Designing a minibinder against an oyster C-type lectin domain

The starting design was a helical minibinder of 63 residues, and it had no well-defined position on its target, a C-type lectin domain-containing protein from the oyster family Ostreidae. The target sequence used may cover just one domain of that protein. Every structure and binding outcome described here was computed, and none was measured.

Target: MQKILFLSLVYICQALAVCPQGFIEHEGSCYHVIRIQATWAEGRMYCHAYGSKFVGIETQKENTFLVNYLKSIDKQTVKINSFHLDQFHSARFWIGGNDIAQTGTYIWEGTQLPLNAGYTNYYQGSPDNGGDDLEEHCMEMSDRYNYEWNDNECKSKFYPICEMSGEDAEIIG

Starting design: QRLDHLLEFLAAALAAGIDDPDDLDSLIDFFRHLYQHGQFDRGHLYNLIDAFRDRRRDDRRRR

This is the structural model for those sequences.
């Protein structure tokens, strides 16, 4: 009786696991925007350091959540760090979409699944892989592109977005 | 204590062969980020060291 109750409580606590500090939960996933402007490669490494992955956006519902969240923090950043109106703010965010391994074949870094096999939200004309040897292989979101996906040079410094499953999340004390 | 943790972290990074100033700056930025968000954890820091080390080895092998 007592051992069964203890095991049941442990199981219930594990099934109700919440996101680590700094991550926000949405429908079974945990998300964190790293407030370090980083190259795409650095952003990948930062996400992995948390035991998470670069964000992958596989559904319209997930995309809508992230866009609303990014708009909320982007407005705060613009009001604190810039005296220009919203049309001049430029917080830009790295997501996991990339064609680094094979130009023209975009995958989500976190799942290794193709972007084009499911939901996409490309900005008009993207991806175009950049002309002029710039080689744009990494996907970003920003107010500039209505938070649709745009390819950009992977060495650009933007704010990475990390994702992990809520079931794999660890409570950090 | 925060300085002691930073020095321990940087010593571990150097021992792992991470000595590029830009890479070390990235490690320090992440260390600060963890403290600012109450997320300090040695596991996160060692995972980052491993990520930087593995990236450098892969880059050398491709060339």
């Amino acid at each position: 009786m007592q051992k069964i109750l203890f095991l049941s409580l442990v199981y219930i606590c594990q099934a109700l696991a919440v996101c680590p500090q700094g991550f926000i939960e949405h429908e079974g996933s945990c998300y964190h925007v790293i407030r370090i402007q980083a190259t795409w490669a650095e952003g990948r490494m930062y996400c992995h350091a948390y035991g998470s992955k670069f964000v992958g956006i596989e559904t319209q519902k997930e995309n809508t959540f992230l866009v609303n969240y990014l708009k909320s923090i982007d407005k705060q950043t613009v009001k604190i760090n810039s005296f220009h109106l919203d049309q001049f703010h430029s917080a830009r965010f790295w997501i996991g979409g990339n064609d680094i391994a094979q130009t023209g074949t975009y995958i989500w870094e976190g799942t290794q699944l193709p972007l084009n096999a499911g939901y996409t939200n490309y900005y008009q004309g993207s991806p175009d892989n950049g002309g002029d040897d710039l080689e744009e292989h990494c996907m970003e979101m920003s107010d500039r592109y209505n938070y649709e996906w745009n390819d950009n040079e992977c060495k650009s410094k933007f704010y990475p977005i990390c994702e992990m499953s809520g079931e794999d999340a660890e409570i950090i004390g | 204590q925060r300085l002691d943790h930073l020095l321990e972290f940087l010593a571990a990074a150097l021992a792992a062969g991470i000595d590029d100033p830009d890479d070390l700056d990235s490690l320090i930025d992440f260390f600060r980020h963890l403290y600012q968000h109450g997320q300090f954890d040695r596991g996160h820091l060692y995972n980052l060291i491993d990520a930087f080390r593995d990236r450098r080895r892969d880059d050398r092998r491709r060339r």

Each candidate was made by editing the working design, the best one so far, and was compared with it. All edits were in the binder.

The first candidate carried Q39E, in the loop between the second and third helices, and predicted binding improved. The binder now took up a definite position, with Glu39 lying against the target's Gln21 and hydrogen bonding to its His32 and Tyr50. A carboxylate is a good acceptor for histidine and tyrosine donors, which may have helped, although the start offered no reliable contacts for comparison. This became the working design.

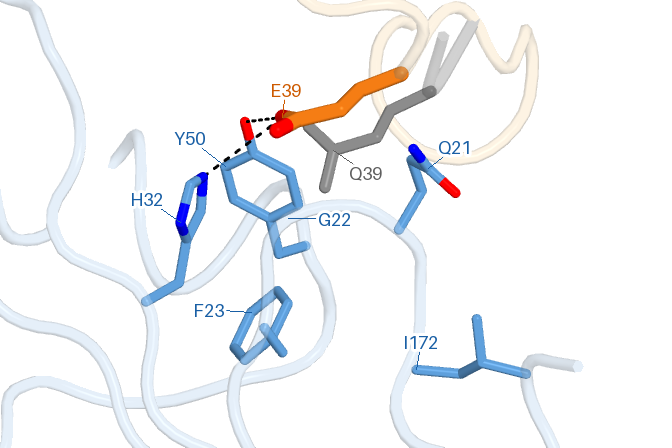
Q39E near the target's Gln21, His32 and Tyr50, with the old side chain in gray, the new one in orange and target residues in blue. Each close-up shows one of several predicted models, with close polar atoms joined by dashes; the description keeps to bonds found in a majority of the models.

The next candidate combined D29R in the second helix with H44L and D58E in the third. It ranked far higher. Asp29 had only grazed the target's Ile36 and Tyr46, whereas Arg29 formed a salt bridge with Glu42 and a hydrogen bond to the backbone of Gln37, despite lying near the like charge of Lys157. Leu44 kept the packing that His44 had made on the target's Tyr50 but gave up a hydrogen bond to the backbone of Ala49. Glu58 paired with the target's Arg44, where Asp58 had made no lasting contact.

Elsewhere, the binder's His33 lost its contacts with the target's Ile34 and Tyr50, and the binder's Leu34 stopped packing on Tyr50. Better charge matching was a plausible source of the gain, but no single edit could be credited. All three were carried forward.

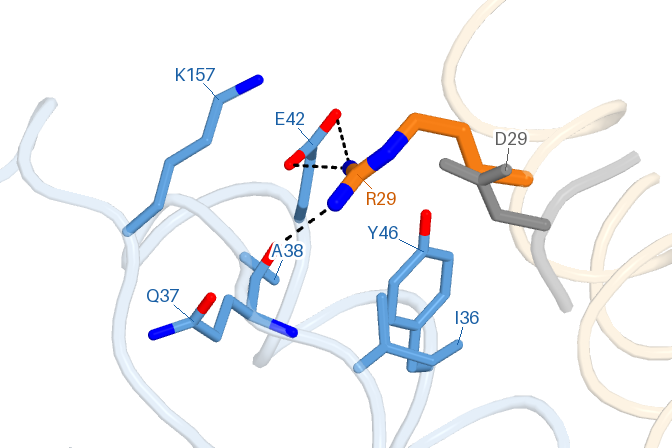
D29R with the target's Ile36, Gln37, Glu42, Tyr46 and Lys157.

With L34I, in the second helix, predicted binding was essentially unchanged. Both leucine and isoleucine only brushed the target's Tyr50, so a different branching pattern presumably had little to act on. The binder's Glu39 picked up a hydrogen bond to Tyr50 and its His37 came off the target's Arg35, with no net effect. Leu34 stayed.

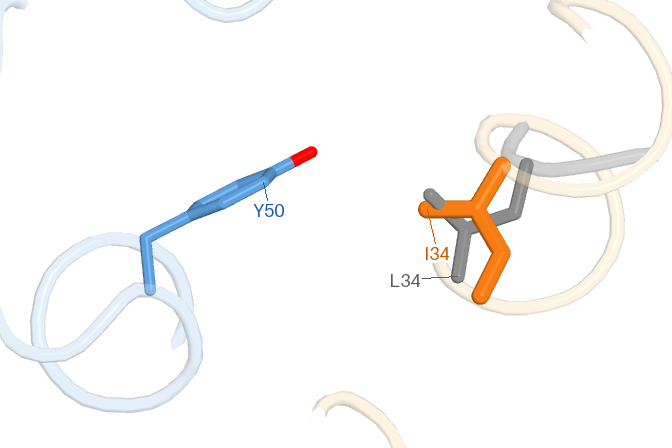
L34I beside the target's Tyr50.

R55K, in the third helix, ranked about level with the working design. Lysine lay against the target's Met45 as arginine had. Both have a long hydrocarbon stem, which was probably what this nonpolar contact used. Arg55 was retained.

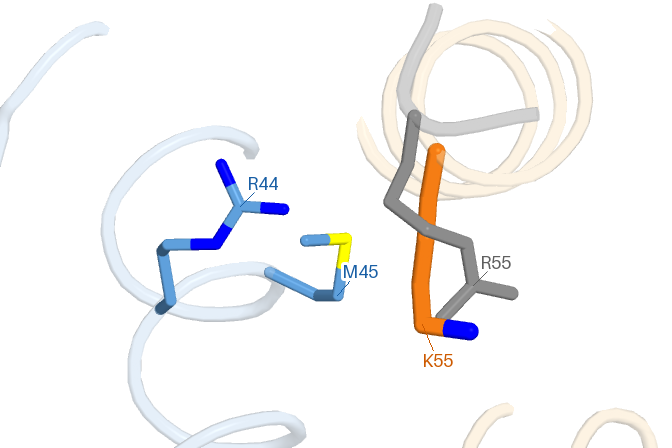
R55K with the target's Arg44 and Met45.

The edit S26Q, in the second helix, made the binder far less likely to bind, by the model. Ser26 had packed on the target's Glu42 and hydrogen bonded to it, while its backbone bonded to Tyr46. Gln26 kept that backbone bond, bonded to the backbone of Glu42 and packed on both residues. It was not short of contacts, so the likelier problem was a long side chain in a place where the helix ran close to the target. The edit was dropped.

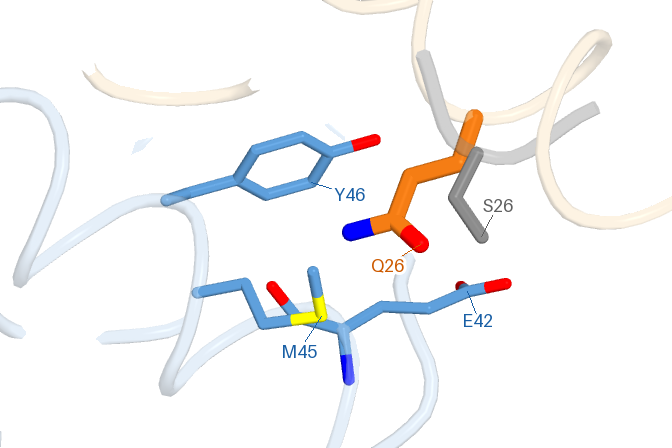
S26Q among the target's Glu42, Met45 and Tyr46.

E58D returned that third-helix position to its original residue, and computed binding held about steady. The shorter aspartate lost the salt bridge with the target's Arg44, and the binder's His37 left Arg35. The bridge therefore seemed to be worth little, which pointed to D29R, H44L or both as the source of the earlier gain. The working design kept Glu58.

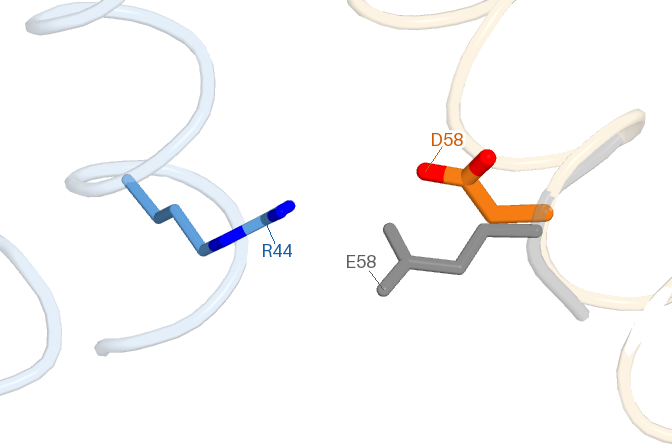
E58D and the target's Arg44.

When N47A was made in the third helix, the modelled interface deteriorated sharply. Asn47 had both packed on the target's Ala49 and hydrogen bonded to its backbone, and alanine kept only the packing. The contact between the binder's His37 and the target's Arg35 also went, but it had gone in earlier candidates at no cost. That left the hydrogen bond as the probable cause, since an amide reaching a fixed backbone group can help hold a helix in register. Asn47 remained.

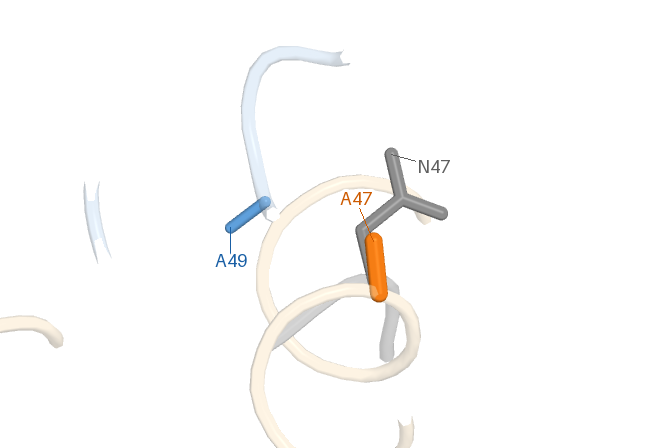
N47A against the target's Ala49.

S26N ranked far lower than the working design. Asparagine still packed on the target's Glu42 but lacked serine's hydrogen bond to it, and a bond from Asn26 to Tyr46 replaced the one made by the binder's backbone. As with glutamine, a larger polar group appeared to fit this close approach poorly. It was not kept.

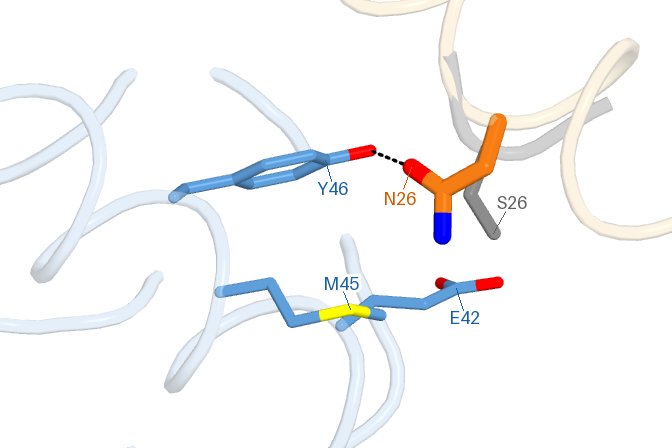
S26N with the target's Glu42, Met45 and Tyr46.

With S26A, computed binding went up. Alanine could not make serine's hydrogen bond to the target's Glu42, but it kept the packing on that residue and the backbone bond to Tyr46. The binder's Arg29 and Phe30 both gained packing on the target's Ile36, while Phe30 left Ala49 and His37 left Arg35. The hydroxyl was evidently dispensable, so loss of its bond was unlikely to explain the asparagine result. A small, helix-favoring residue may have let the second helix settle better. Ala26 entered the working design.

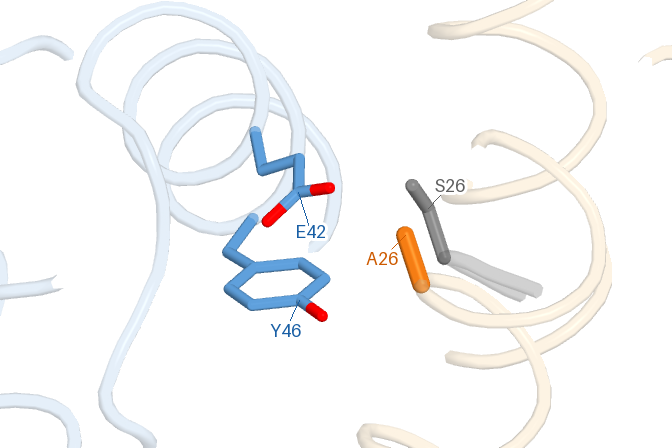
S26A next to the target's Glu42 and Tyr46.

A further candidate joined R29H and L34Q in the second helix with L48M in the third, and predicted binding was greatly reduced. The binder no longer had a reliable placement. In the working design, Arg29 had engaged the target's Ile36, Gln37 and Glu42, Leu48 had packed on Met45, Tyr46 and Ala49, and Leu34 had scarcely met Tyr50. Histidine is shorter than arginine and mostly uncharged, and methionine is more flexible than leucine, so either could have weakened a well-connected position. The effects could not be separated, and all three edits were discarded.

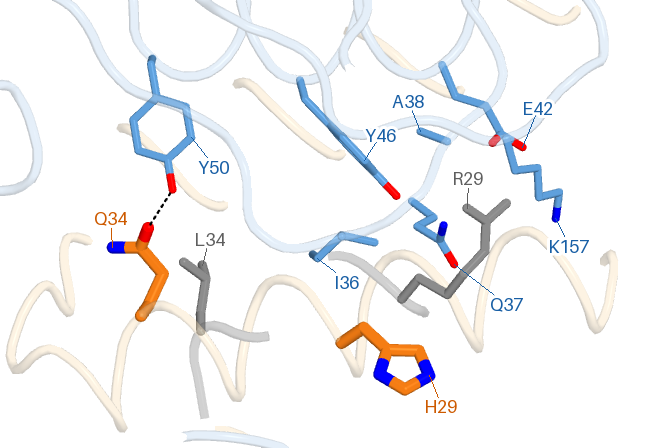
R29H and L34Q with the target's Ile36, Gln37, Glu42, Tyr46, Tyr50 and Lys157.

F30M, in the second helix, ranked lower. Phe30 had spanned the target's Ile36, Tyr46 and Tyr50, and methionine reached the first two but not Tyr50. A broad, rigid ring probably covered this largely aromatic patch better than a thin, flexible chain. Phe30 was kept.

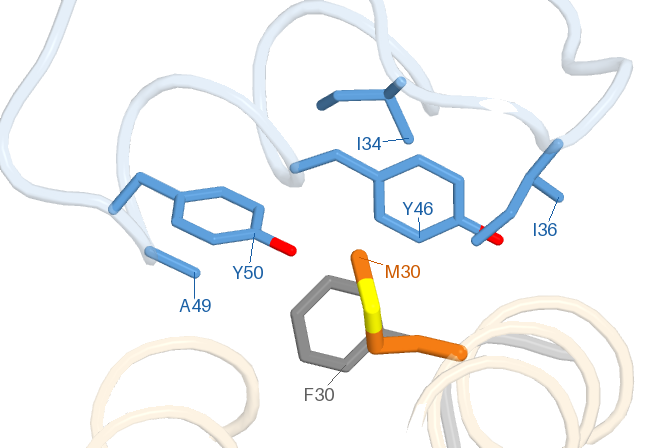
F30M with the target's Ile36, Tyr46 and Tyr50.

The loop edit E39L left predicted binding about where it was. By this stage Glu39 made only glancing contact with the target's Gln21, and leucine did the same. Whatever the carboxylate had contributed at first, the interface no longer seemed to rely on it. The working design did not change.

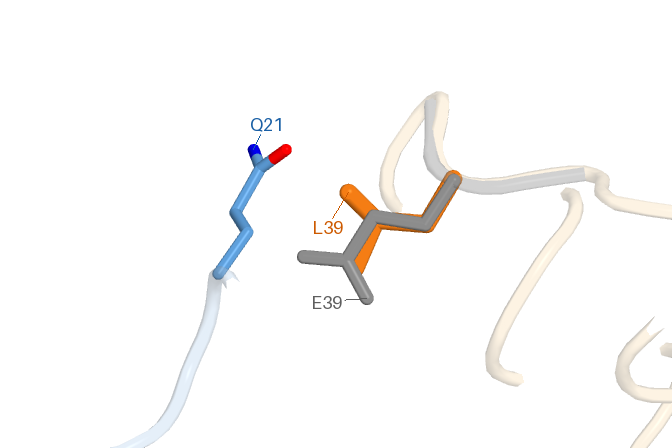
E39L near the target's Gln21.

L7A in the first helix, L27M in the second and E58D in the third were tried together, and the candidate was about as likely to bind, by the model. Positions 7 and 27 made no sustained contact with the target before or after. This time Asp58 preserved the salt bridge with the target's Arg44, so aspartate had proved neutral both with and without it. None of these edits was adopted.

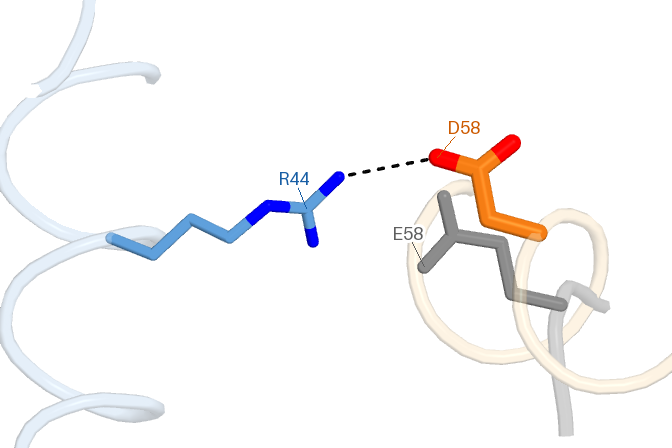
E58D with the target's Arg44.

Computed binding went down with A26V. Valine kept alanine's packing on the target's Glu42 and the backbone bond to Tyr46, and added packing on Tyr46. However, the binder's Arg29 and Phe30 came off the target's Ile36 and Phe30 returned to Ala49, reversing shifts seen with S26A. The branched side chain probably nudged the helix out of position, consistent with all the larger residues tried here. Ala26 stayed.

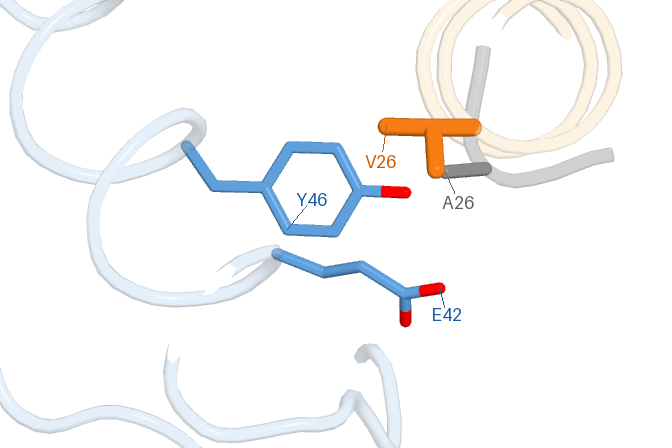
A26V beside the target's Glu42 and Tyr46.

F30L made the design far less likely to bind, by the model. Where phenylalanine had rested on the target's Ile36, Tyr46 and Tyr50, leucine left the binder without a dependable position at all. Together with the methionine result, this suggested that the site needed the reach and flat face of the ring as well as hydrophobicity. The edit was rejected.

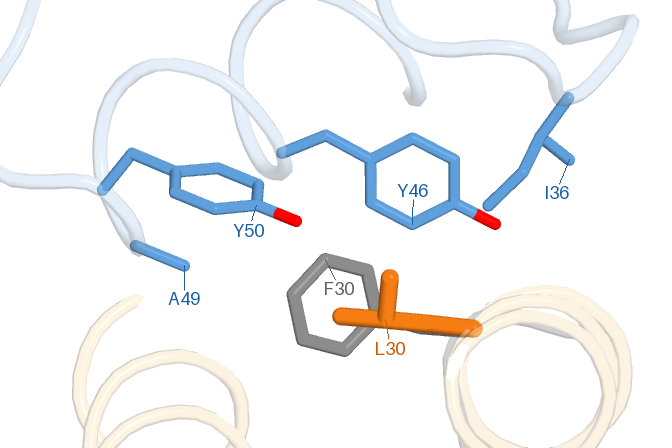
F30L with the target's Ile36, Tyr46, Ala49 and Tyr50.

F30L was also combined with E39S in the loop and F52M in the third helix, and the modelled interface deteriorated greatly. Leu30 packed only on the target's Ile36, missing both tyrosines. Ser39 lost the faint contact with Gln21, Met52 lay on the target's Met45 as Phe52 had, and the binder's Ala26 gained packing on Tyr46. Since F30L alone had caused a large drop, it could account for this one, leaving the effects of the other two edits uncertain. The candidate was set aside.

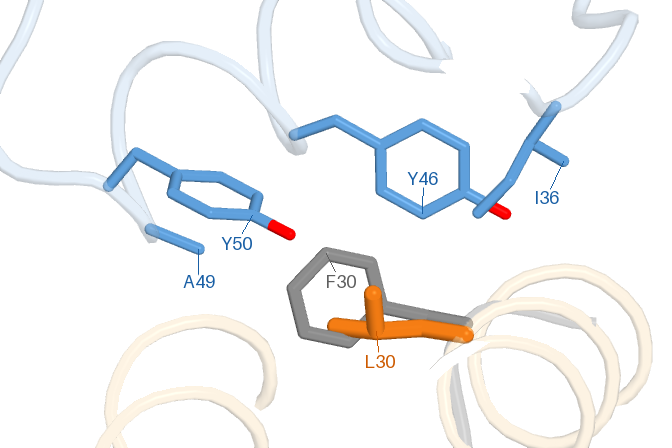
F30L, from the combined candidate, with the target's Ile36, Tyr46 and Tyr50.

The best design overall carried S26A, D29R, Q39E, H44L and D58E. It ranked far higher than the start, and its interface was predicted with confidence.

Final design: QRLDHLLEFLAAALAAGIDDPDDLDALIRFFRHLYQHGEFDRGLLYNLIDAFRDRRREDRRRR

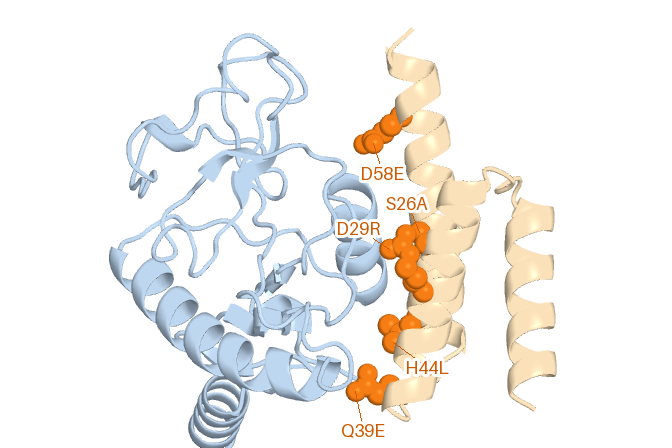
The whole final complex, with the target in pale blue, the binder in pale orange and side chains that differ from the start as orange spheres.

The predictions favored a binder that laid two helices over the target's helical stretch from Glu42 to Tyr50 and the adjoining loop around Ile36. On the binder's second helix, they favored a very small residue at 26, with alanine the best tried, and phenylalanine at 30 to span the target's Ile36, Tyr46 and Tyr50. A long, positive arginine at 29 suited the target's Glu42 and Gln37 backbone, though it was never tested alone. His33 added packing on the target's Arg35 and Ile36.

On the third helix, the predictions favored Asn47, with its hydrogen bond to the backbone of the target's Ala49. Around it, the binder's Leu44 met Tyr50, Leu48 covered Met45, Tyr46 and Ala49, and Ala51, Phe52 and the side chain of Arg55 rested on Met45, although the individual worth of these contacts was not established. Positions 34, 39, 55 and 58 tolerated the single edits tried once the interface had formed. The changes to avoid, by the model, were added bulk at 26, an aliphatic replacement for the ring at 30 and removal of the amide at 47.